Antibody swaps against a bacterial putative 3-methyladenine DNA glycosylase

The target, whose residues carry no prefix: MGRVLTKKFFDRSTIKVSKELLGKFLVRKDGRKTISATITEVEAYVGQRDLASHASRGKTERTKVMFGKPGQWYVYLIYGMYCCLNIVTEREEYPAAILIRGVEGISGPGRVCKYFKINKKLNEKQANKKTGLWIEDRGIKINPVRGKTSKTSAAPPARASNEVNPRSIKRGKRVGVDYAGAWKHKLWRFYL

The starting antibody, with heavy (H:) and light (L:) chains each numbered sequentially: VH: DVQLKQSGSSLVQPSQSLSVTCTVSGFSLSTSFIHWVRQSPGKGLEWLGVIDPDGDTYYNAAFISRLSITKDNSKSQVFFKMNSLQARDTAIYYCARTLPYLSAPIAIEYWGQGTSVTVSS VL: DIQVTQTPSSLSASLGGKVTITCKTSQDIQDELAWYQHKPGKGPRLLIHYANILQPGIPSRFSGSGSGRDYSFSISNLEPEDIATYYCLQDSDRPTFGGGTKLEIK

The two are predicted to dock like this:
């Protein structure tokens, strides 16, 4: 049974939310068609001091959504054509967002948006079923980032004999942020 | 350092095709937008089209029927082809790269040296 | 497509003077406008992006302003090296250049 992630989920540390989004399902309903896929790659953009973030230039008509309520979509079109899907995190007036770079079988922000038929009309909309674009927790288990010794699993799960072990979170530098000074070295890309 | 190097000048007969290769260095085509722009005596600078990081293209509507932009990421090359050239297509053709895409779009900043194209009668 | 009207098409001005070039767009472009200098034999040079943000290394005598559909570019304290053609570019949608302004120093 899938649980829809709400504003409360996104009103937390952008880095924590980024890691927890891996294994969740991005769901799109447009008319009668519903499609979904597991989120496999995200990037975090945190605060105005993050030189890789749109917010580093301050609050503008384009970036004001990043300063808004958590759980809103931030959809940005480059040249009116190349779509990037982001979800706003953290408290109002603190600009933070997570870029969805990939889902299972699809790599690249533009390709994700094309697959899910995401467009600028979704900008500033809350991530929920009424909007037709939302995120669900469907119980997919993802191992935490390597190096964490504290685990929540105390008992071994029962498994079918042929089940694959849960995937682990990897981290790396964000893609295409060479202009961002020292911020280009932040390991704020998370992927499976 | 970012560089875009274009194939040399061309003399083209009317109704024939133009092909220009842009070879890039200092960045990856898989994370970049590459634009094509021309400068003609009568119209100044004209934007022709762009190829995005994923290899999808967007063209100026006036040129869409005769323009093709493709790339090979492994060779760091972008290929511009324009068909059915006429005298009015005499211009200097440029490839150009934007600032990086996701956090600060997106003025075109880095330009090739240009390829002078003359369409003879 | 977004139409861009750049005026004037040419200017003649004195050394040390000031000139202003305008670009008007057919719709609100939310400050997604850049200004370029173009000299013969070279590719265009980016001076200003996002309406008013000066590129590194560009002298402060170059400036940009405006919002919505109306944008201006100014050069103060004109120098001989400023002889060029200047263009605006909107990149809110498929990019569109203005018609250009040829600047001469008399």

Every structure and effect described here is computed, and none rests on a binding measurement.

1. Do tyrosine in place of H:Phe33, arginine in place of H:His35 and lysine in place of L:Arg94 make the antibody stick better? No, predicted binding is far worse. All three original residues touch Tyr79, with H:His35 and the L:Arg94 backbone hydrogen-bonding to it. The mutant has no reliable modelled pose, so disruption around Tyr79 is only a guess. The starting design remains the template.

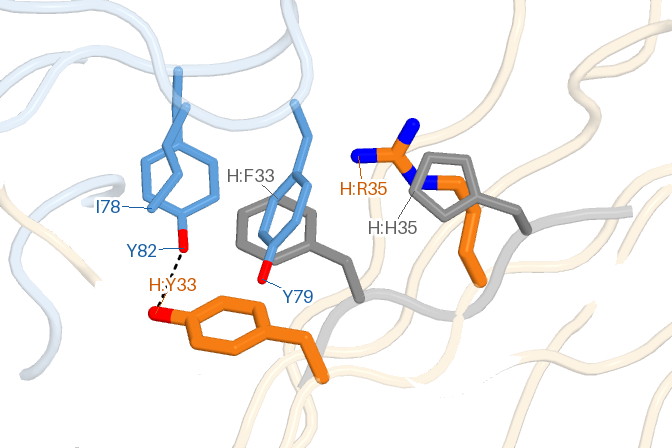
Tyrosine in place of H:Phe33 and arginine in place of H:His35 near Ile78, Tyr79 and Tyr82, with old side chains gray, new ones orange and target residues blue. In every panel, a dashed line is a polar contact in that particular model; a bond that most other predictions lack is treated as absent in the text.

2. With histidine in place of H:Asp56, asparagine in place of H:Ser103 and phenylalanine in place of L:Tyr50, does the antibody attach better? No, it is predicted to attach less well. The salt bridge from H:56 to Lys114 becomes a hydrogen bond, the H:103 backbone trades His54 for Tyr76, and L:50 loses the hydroxyl that could bond to Thr60. The antibody shifts, also breaking the bond from H:His35 to Tyr79.

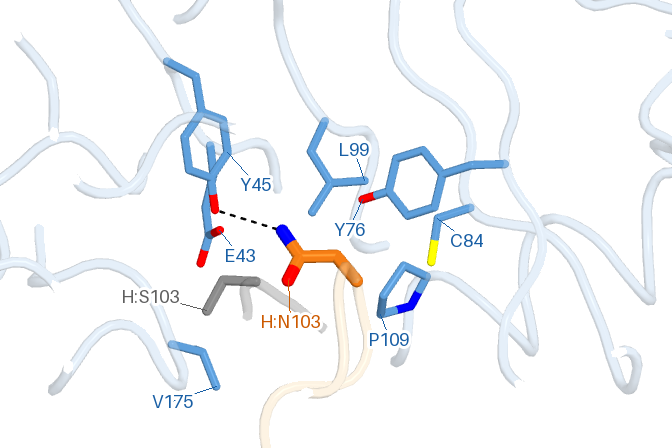
Asparagine in place of H:Ser103 near Tyr45, Tyr76 and Cys84, with the old binder laid onto the new pose.

3. Are serine in place of H:Asp52, phenylalanine in place of H:Tyr58 and serine in place of L:Asp93 harmful or helpful? Neither; the prediction is roughly neutral. H:52 still rests on Tyr82 and H:58 on Met81, while L:93 stays peripheral. Small gains elsewhere may offset losses such as the salt bridge from H:Asp54 to Arg111. The template is unchanged.

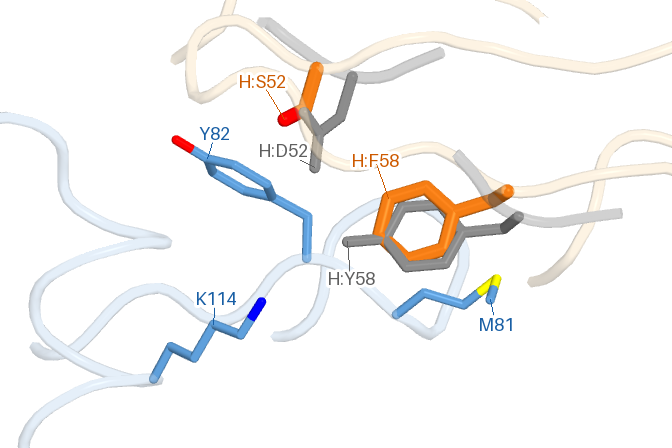
Phenylalanine in place of H:Tyr58 and serine in place of H:Asp52, with Met81, Tyr82 and Lys114.

4. Do glutamate in place of H:Asp56, isoleucine in place of H:Tyr58 and tyrosine in place of L:Asp93 improve binding? No, predicted binding falls sharply. Glutamate keeps the negative charge but loses the Lys114 salt bridge. Isoleucine still meets Met81, and L:93 remains marginal. The pose moves and contacts with Ile78, Tyr82 and Arg62 are lost, suggesting a poorer overall fit.

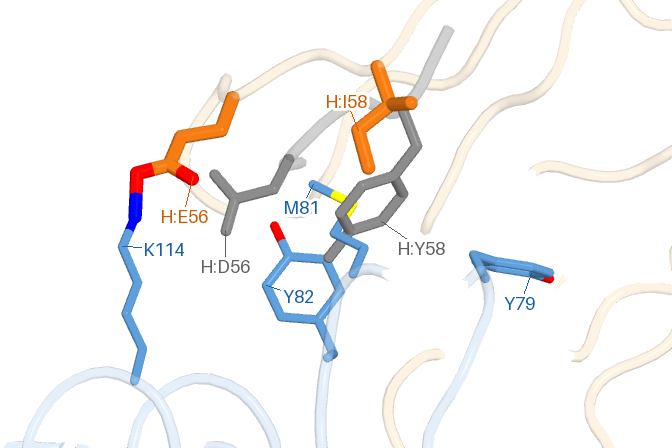
Isoleucine in place of H:Tyr58 and glutamate in place of H:Asp56, with Met81, Tyr82 and Lys114.

5. After putting tyrosine in place of H:Asp52, glutamine in place of H:Pro53 and tryptophan in place of H:Tyr58, does the antibody attach better? No, it is expected to attach far less well. These CDR-H2 positions lie against Met81 and Tyr82 in the template. Three larger side chains may crowd that patch, but the mutant yields no dependable pose to confirm it.

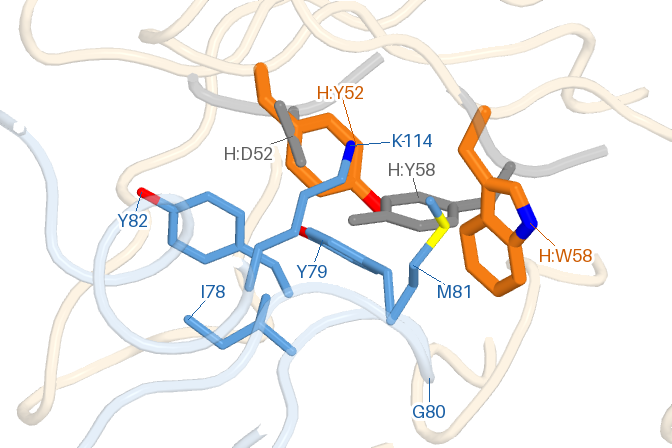
Tryptophan in place of H:Tyr58 and tyrosine in place of H:Asp52, near Tyr79, Met81 and Tyr82.

6. Do phenylalanine in place of H:Tyr58, phenylalanine in place of H:Tyr101 and methionine in place of H:Leu102 harm or help the complex? They help, by prediction, and this mutant becomes the template. In a shifted pose, H:Phe58 adds Tyr79 and Gly80 to its Met81 contact. H:101, which only grazed Ile78, now lies against Ser53, His54, Arg57 and Tyr179. H:102 leaves Cys84 and Leu99 for Tyr45, Ser53, His54, Met66 and Tyr74, and its backbone bonds to Tyr76 and Tyr179. Flexible methionine plausibly suits this aromatic-rich pocket, though the swaps share the credit.

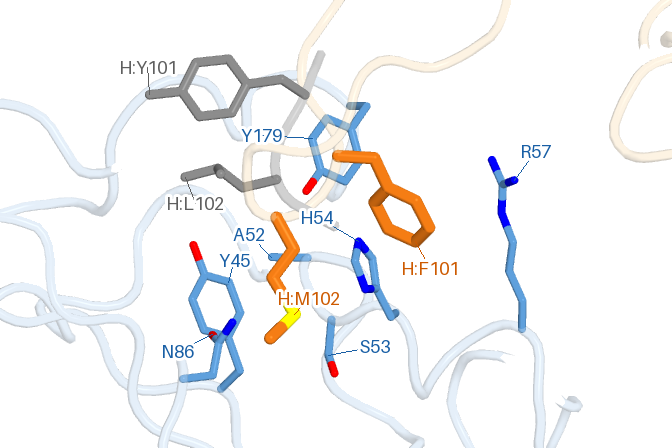
Methionine in place of H:Leu102 and phenylalanine in place of H:Tyr101, with Tyr45, His54, Arg57 and Tyr179.

7. Do serine in place of H:His35, arginine in place of L:Asp93 and valine in place of L:Pro95 make the antibody stick better? No, predicted binding is worse. Histidine packs and hydrogen-bonds against Tyr79, whereas the shorter serine hardly reaches it. Valine keeps proline's contact with that ring, and arginine only brushes it. The pose shifts, costing the links from H:Asp52 to Tyr82 and H:Asp56 to Arg111.

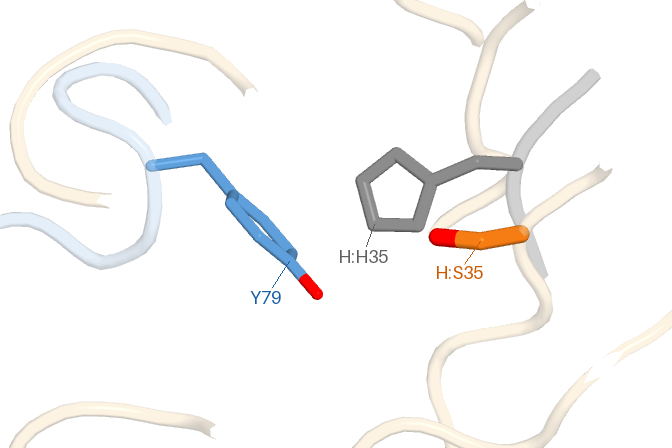
Serine in place of H:His35, beside Tyr79.

8. With serine in place of H:Thr31, glutamine in place of H:Leu99 and glycine in place of H:Pro100, does the antibody attach better? Yes, it is predicted to attach better, making this mutant the template. H:Leu99 had no lasting contact, but glutamine bonds to the Asp178 backbone and packs against Asp178 and Tyr179. Glycine forms a backbone-to-backbone bond with Gly176, perhaps helped by its flexibility and the amide hydrogen that proline lacks. H:31 loosens its hold on Gly176. As the pose shifts, H:Arg97 gains a salt bridge to Asp178 and H:Phe101 settles against Tyr82, Cys84 and Pro109, although H:His35 loses its hydrogen bond to Tyr79.

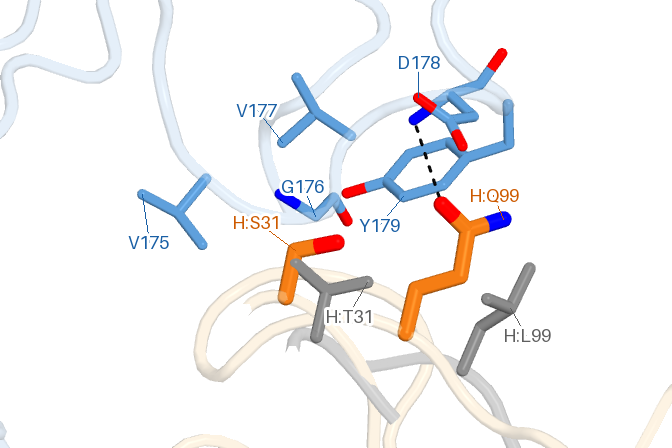
Glutamine in place of H:Leu99 and serine in place of H:Thr31, with the target stretch from Val175 to Tyr179.

9. Are leucine in place of H:Asp56, proline in place of H:Ala104 and lysine in place of H:Ile106 harmful or helpful? Neither; predicted binding barely moves. Leucine exchanges the Arg111 salt bridge for packing on Tyr82 and Arg111, and H:104 stays marginal. The previously loose H:106 gains Tyr179 packing and a backbone bond to Tyr79. Gains and losses may cancel, and the template stays.

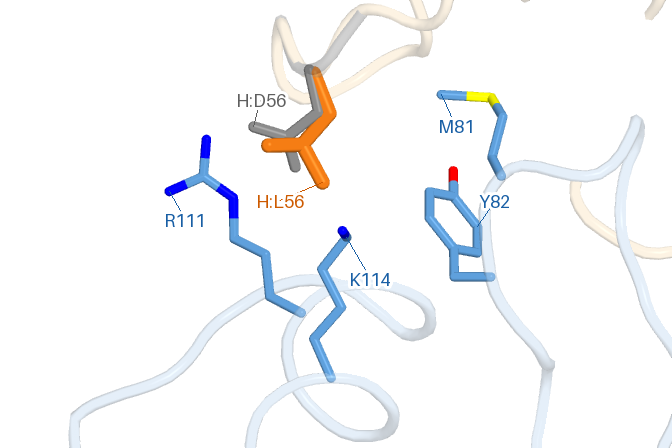
Leucine in place of H:Asp56, with Tyr82, Arg111 and Lys114.

10. Do tryptophan in place of H:His35, threonine in place of H:Ile106 and aspartate in place of L:His49 improve binding? No, they worsen predicted binding. Tryptophan packs on Tyr79 as histidine does, threonine loses isoleucine's faint contacts, and aspartate merely skims Arg57 without forming a salt bridge. The cost may lie elsewhere, since H:Gln99 loses its Asp178 bond and L:Ile53 leaves Arg57.

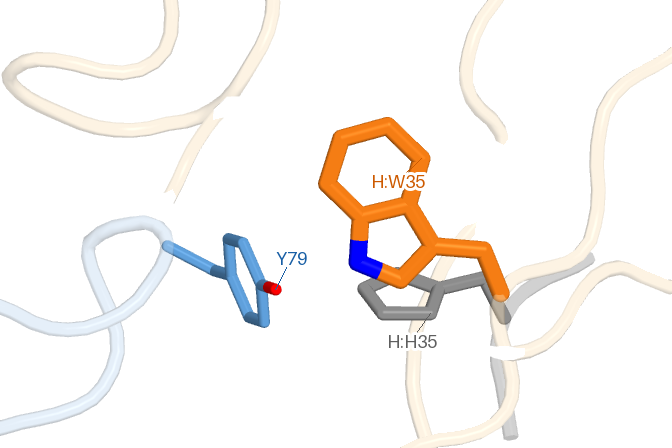
Tryptophan in place of H:His35, beside Tyr79.

11. With leucine in place of H:Gln99, tyrosine in place of H:Phe101 and leucine in place of H:Met102, does the antibody attach better? No, modelled attachment is weaker. These swaps restore three starting residues. Leucine's side chain cannot hydrogen-bond to Asp178, tyrosine retains only Pro109 among phenylalanine's partners, and H:Leu102 stays on Tyr76 but gives up Tyr45 and His54. Together they appear to loosen the grip of CDR-H3.

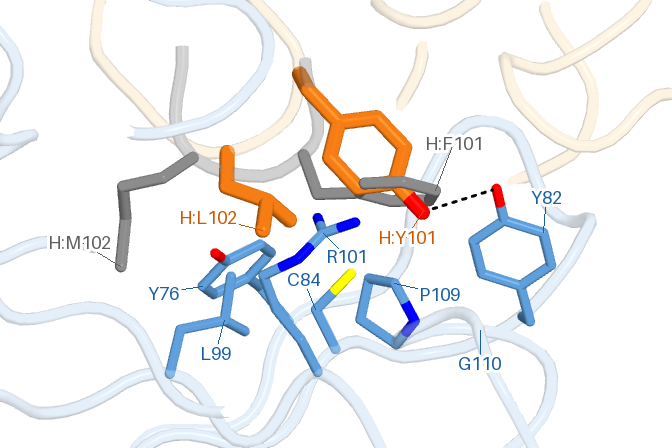
Leucine in place of H:Met102 and tyrosine in place of H:Phe101, with Tyr76, Tyr82, Cys84 and Pro109.

12. Do leucine in place of H:Asp56, glycine in place of H:Met102 and threonine in place of L:Ile53 harm or help the complex? They harm it, by prediction. Leucine again replaces a salt bridge with packing, as in the neutral ninth mutant, which casts suspicion on the other swaps. Glycine has no side chain to fill methionine's place among Tyr45, His54 and Tyr76, and threonine scarcely meets Arg57, where isoleucine rested. The bond from H:Gly100 to Gly176 also disappears.

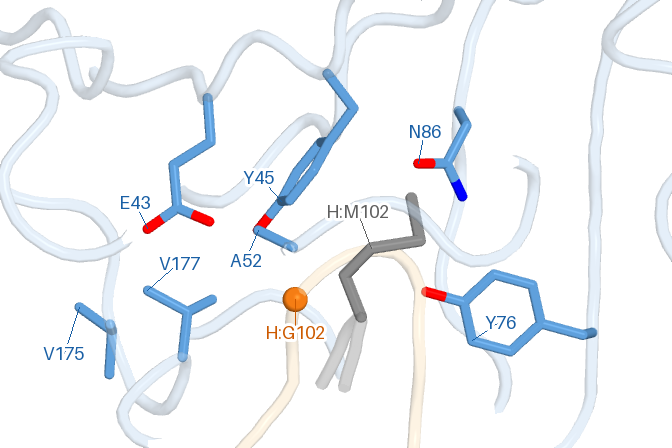
Glycine in place of H:Met102, with Tyr45, Tyr76, Val175 and Val177.

13. Do alanine in place of H:Val50, glutamate in place of H:Gly100 and aspartate in place of H:Ser103 make the antibody stick better? No, predicted binding is far worse. Alanine loses Met81, and glutamate packs along Gly176, Val177 and Tyr179 without glycine's backbone bond. Aspartate gains a salt bridge to Arg57 but drops the backbone bond to His54. The new charge pair apparently cannot repay these losses, and the shifted pose also breaks the bond from H:Asp52 to Tyr82.

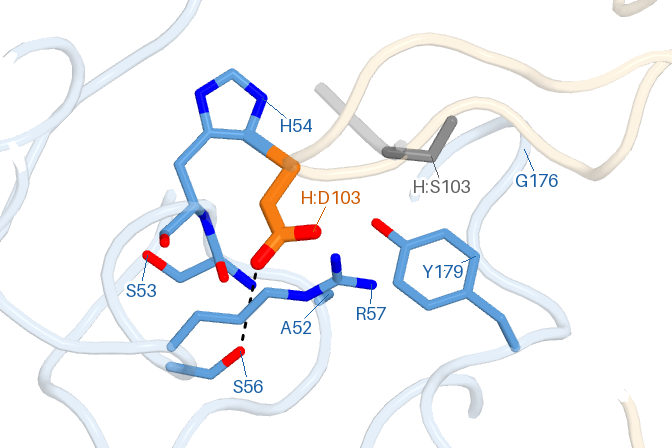
Aspartate in place of H:Ser103, with His54, Arg57 and Tyr179.

14. After putting glycine in place of H:Val50, leucine in place of H:Phe58 and arginine in place of H:Thr98, does the antibody attach better? No, it is expected to attach much less well. H:50 loses Met81, H:58 loses Gly80, and arginine packs on Tyr79 without threonine's hydrogen bond. Thinner cover over this target loop is a likely cause, along with lost bonds to Tyr82 and Asp178 elsewhere.

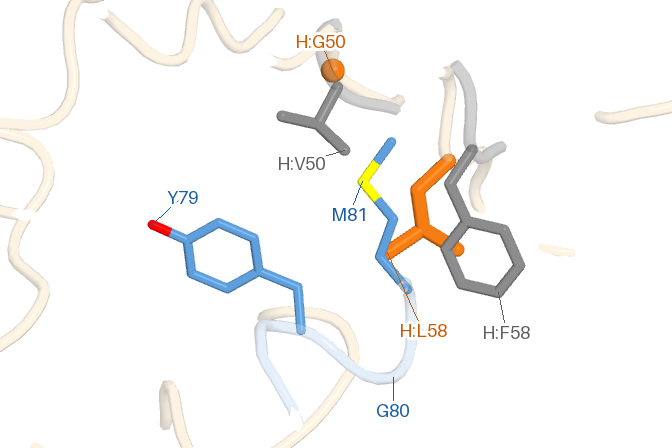
Leucine in place of H:Phe58 and glycine in place of H:Val50, with Tyr79, Gly80 and Met81.

15. Are valine in place of L:Tyr50, leucine in place of L:Ile53 and leucine in place of L:Ser92 harmful or helpful? Neither; the computed effect is roughly neutral. Both CDR-L2 positions keep their packing on Arg57, valine adds Thr60, and L:92 remains at the fringe. This edge seems to accept various nonpolar side chains. The swaps are not kept.

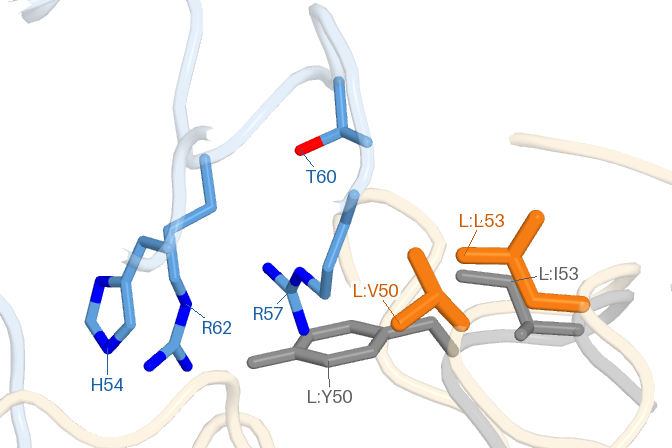
Valine in place of L:Tyr50 and leucine in place of L:Ile53, with Arg57, Thr60 and Arg62.

16. Do tyrosine in place of H:His35, serine in place of H:Asp56 and leucine in place of H:Pro105 improve binding? No, predicted binding drops steeply. Tyrosine adds a hydrogen bond to Tyr79, but serine forfeits the Arg111 salt bridge with no packing in return, and leucine loses proline's slight touch on Arg62. H:Val50 and H:Asp52 also leave Met81, so a weakened CDR-H2 may outweigh the new bond.

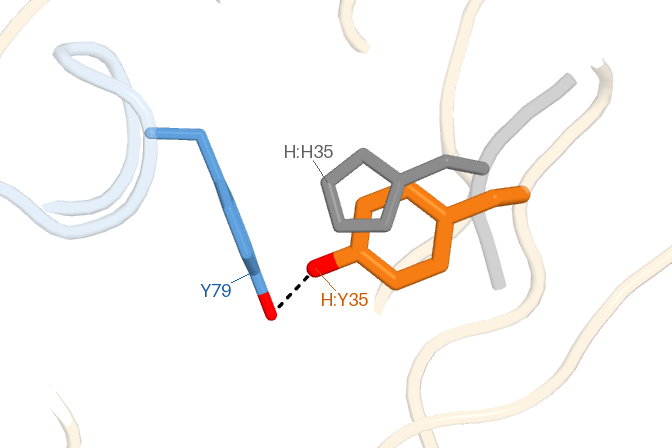
Tyrosine in place of H:His35, beside Tyr79.

17. With leucine in place of H:Phe33, serine in place of H:Gly100 and tyrosine in place of H:Met102, does the antibody attach better? No, modelled attachment is far weaker. Leucine keeps Tyr79 but loses Ile78, and serine lacks the Gly176 backbone bond. Tyrosine turns from methionine's pocket toward Cys84, Leu99, Pro109 and Val175. It may displace H:Phe101, which loses Cys84 and Pro109.

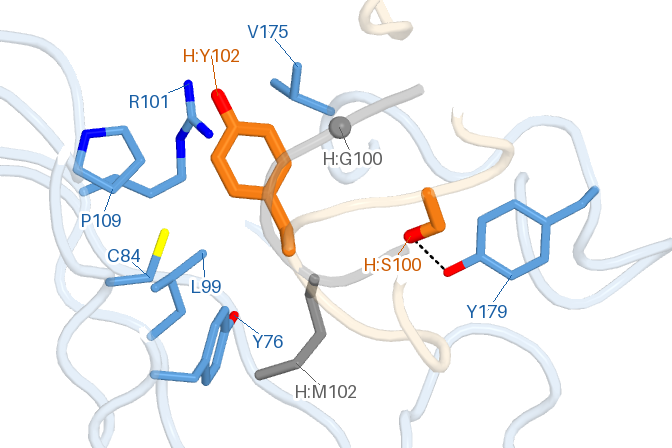
Tyrosine in place of H:Met102 and serine in place of H:Gly100, with Tyr76, Cys84, Pro109 and Tyr179.

The best design is the eighth mutant, which also carries the swaps of the sixth. Its modelled interface is confident, and it is predicted to bind far better than the start.

Its sequence: VH: DVQLKQSGSSLVQPSQSLSVTCTVSGFSLSSSFIHWVRQSPGKGLEWLGVIDPDGDTFYNAAFISRLSITKDNSKSQVFFKMNSLQARDTAIYYCARTQGFMSAPIAIEYWGQGTSVTVSS VL: DIQVTQTPSSLSASLGGKVTITCKTSQDIQDELAWYQHKPGKGPRLLIHYANILQPGIPSRFSGSGSGRDYSFSISNLEPEDIATYYCLQDSDRPTFGGGTKLEIK

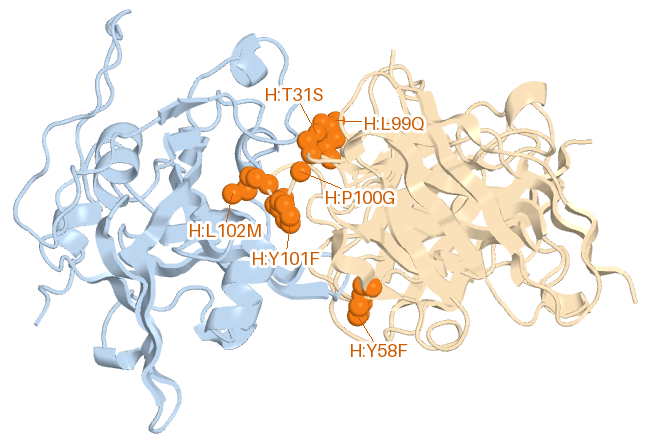
The final complex, with the target pale blue, the binder pale orange and side chains that differ from the start as orange spheres.

What does this target want from a binder? The predictions favor a closely fitted CDR-H3, although no swap was tested alone. That means flexible, nonpolar H:Met102 among Tyr45, His54 and Tyr76, and aromatic H:Phe101 against Tyr82, Cys84 and Pro109. It also means H:Gly100 for a backbone bond to Gly176, with polar H:Gln99 and positive H:Arg97 holding Asp178.

Around the loop from Ile78 to Tyr82, they favor rings at H:33 and H:58, histidine at H:35, valine at H:50 and a hydrogen-bonding threonine at H:98. Aspartate at H:56 pairs with Arg111, though leucine packing can be tolerated there, as can different nonpolar residues at L:50 and L:53 beside Arg57.

The predictions argue against enlarging several CDR-H2 residues at once, shrinking H:Val50, and replacing H:Phe33, H:His35, H:Gly100 or H:Met102. They also disfavor buying one new salt bridge or hydrogen bond at the cost of the surrounding fit.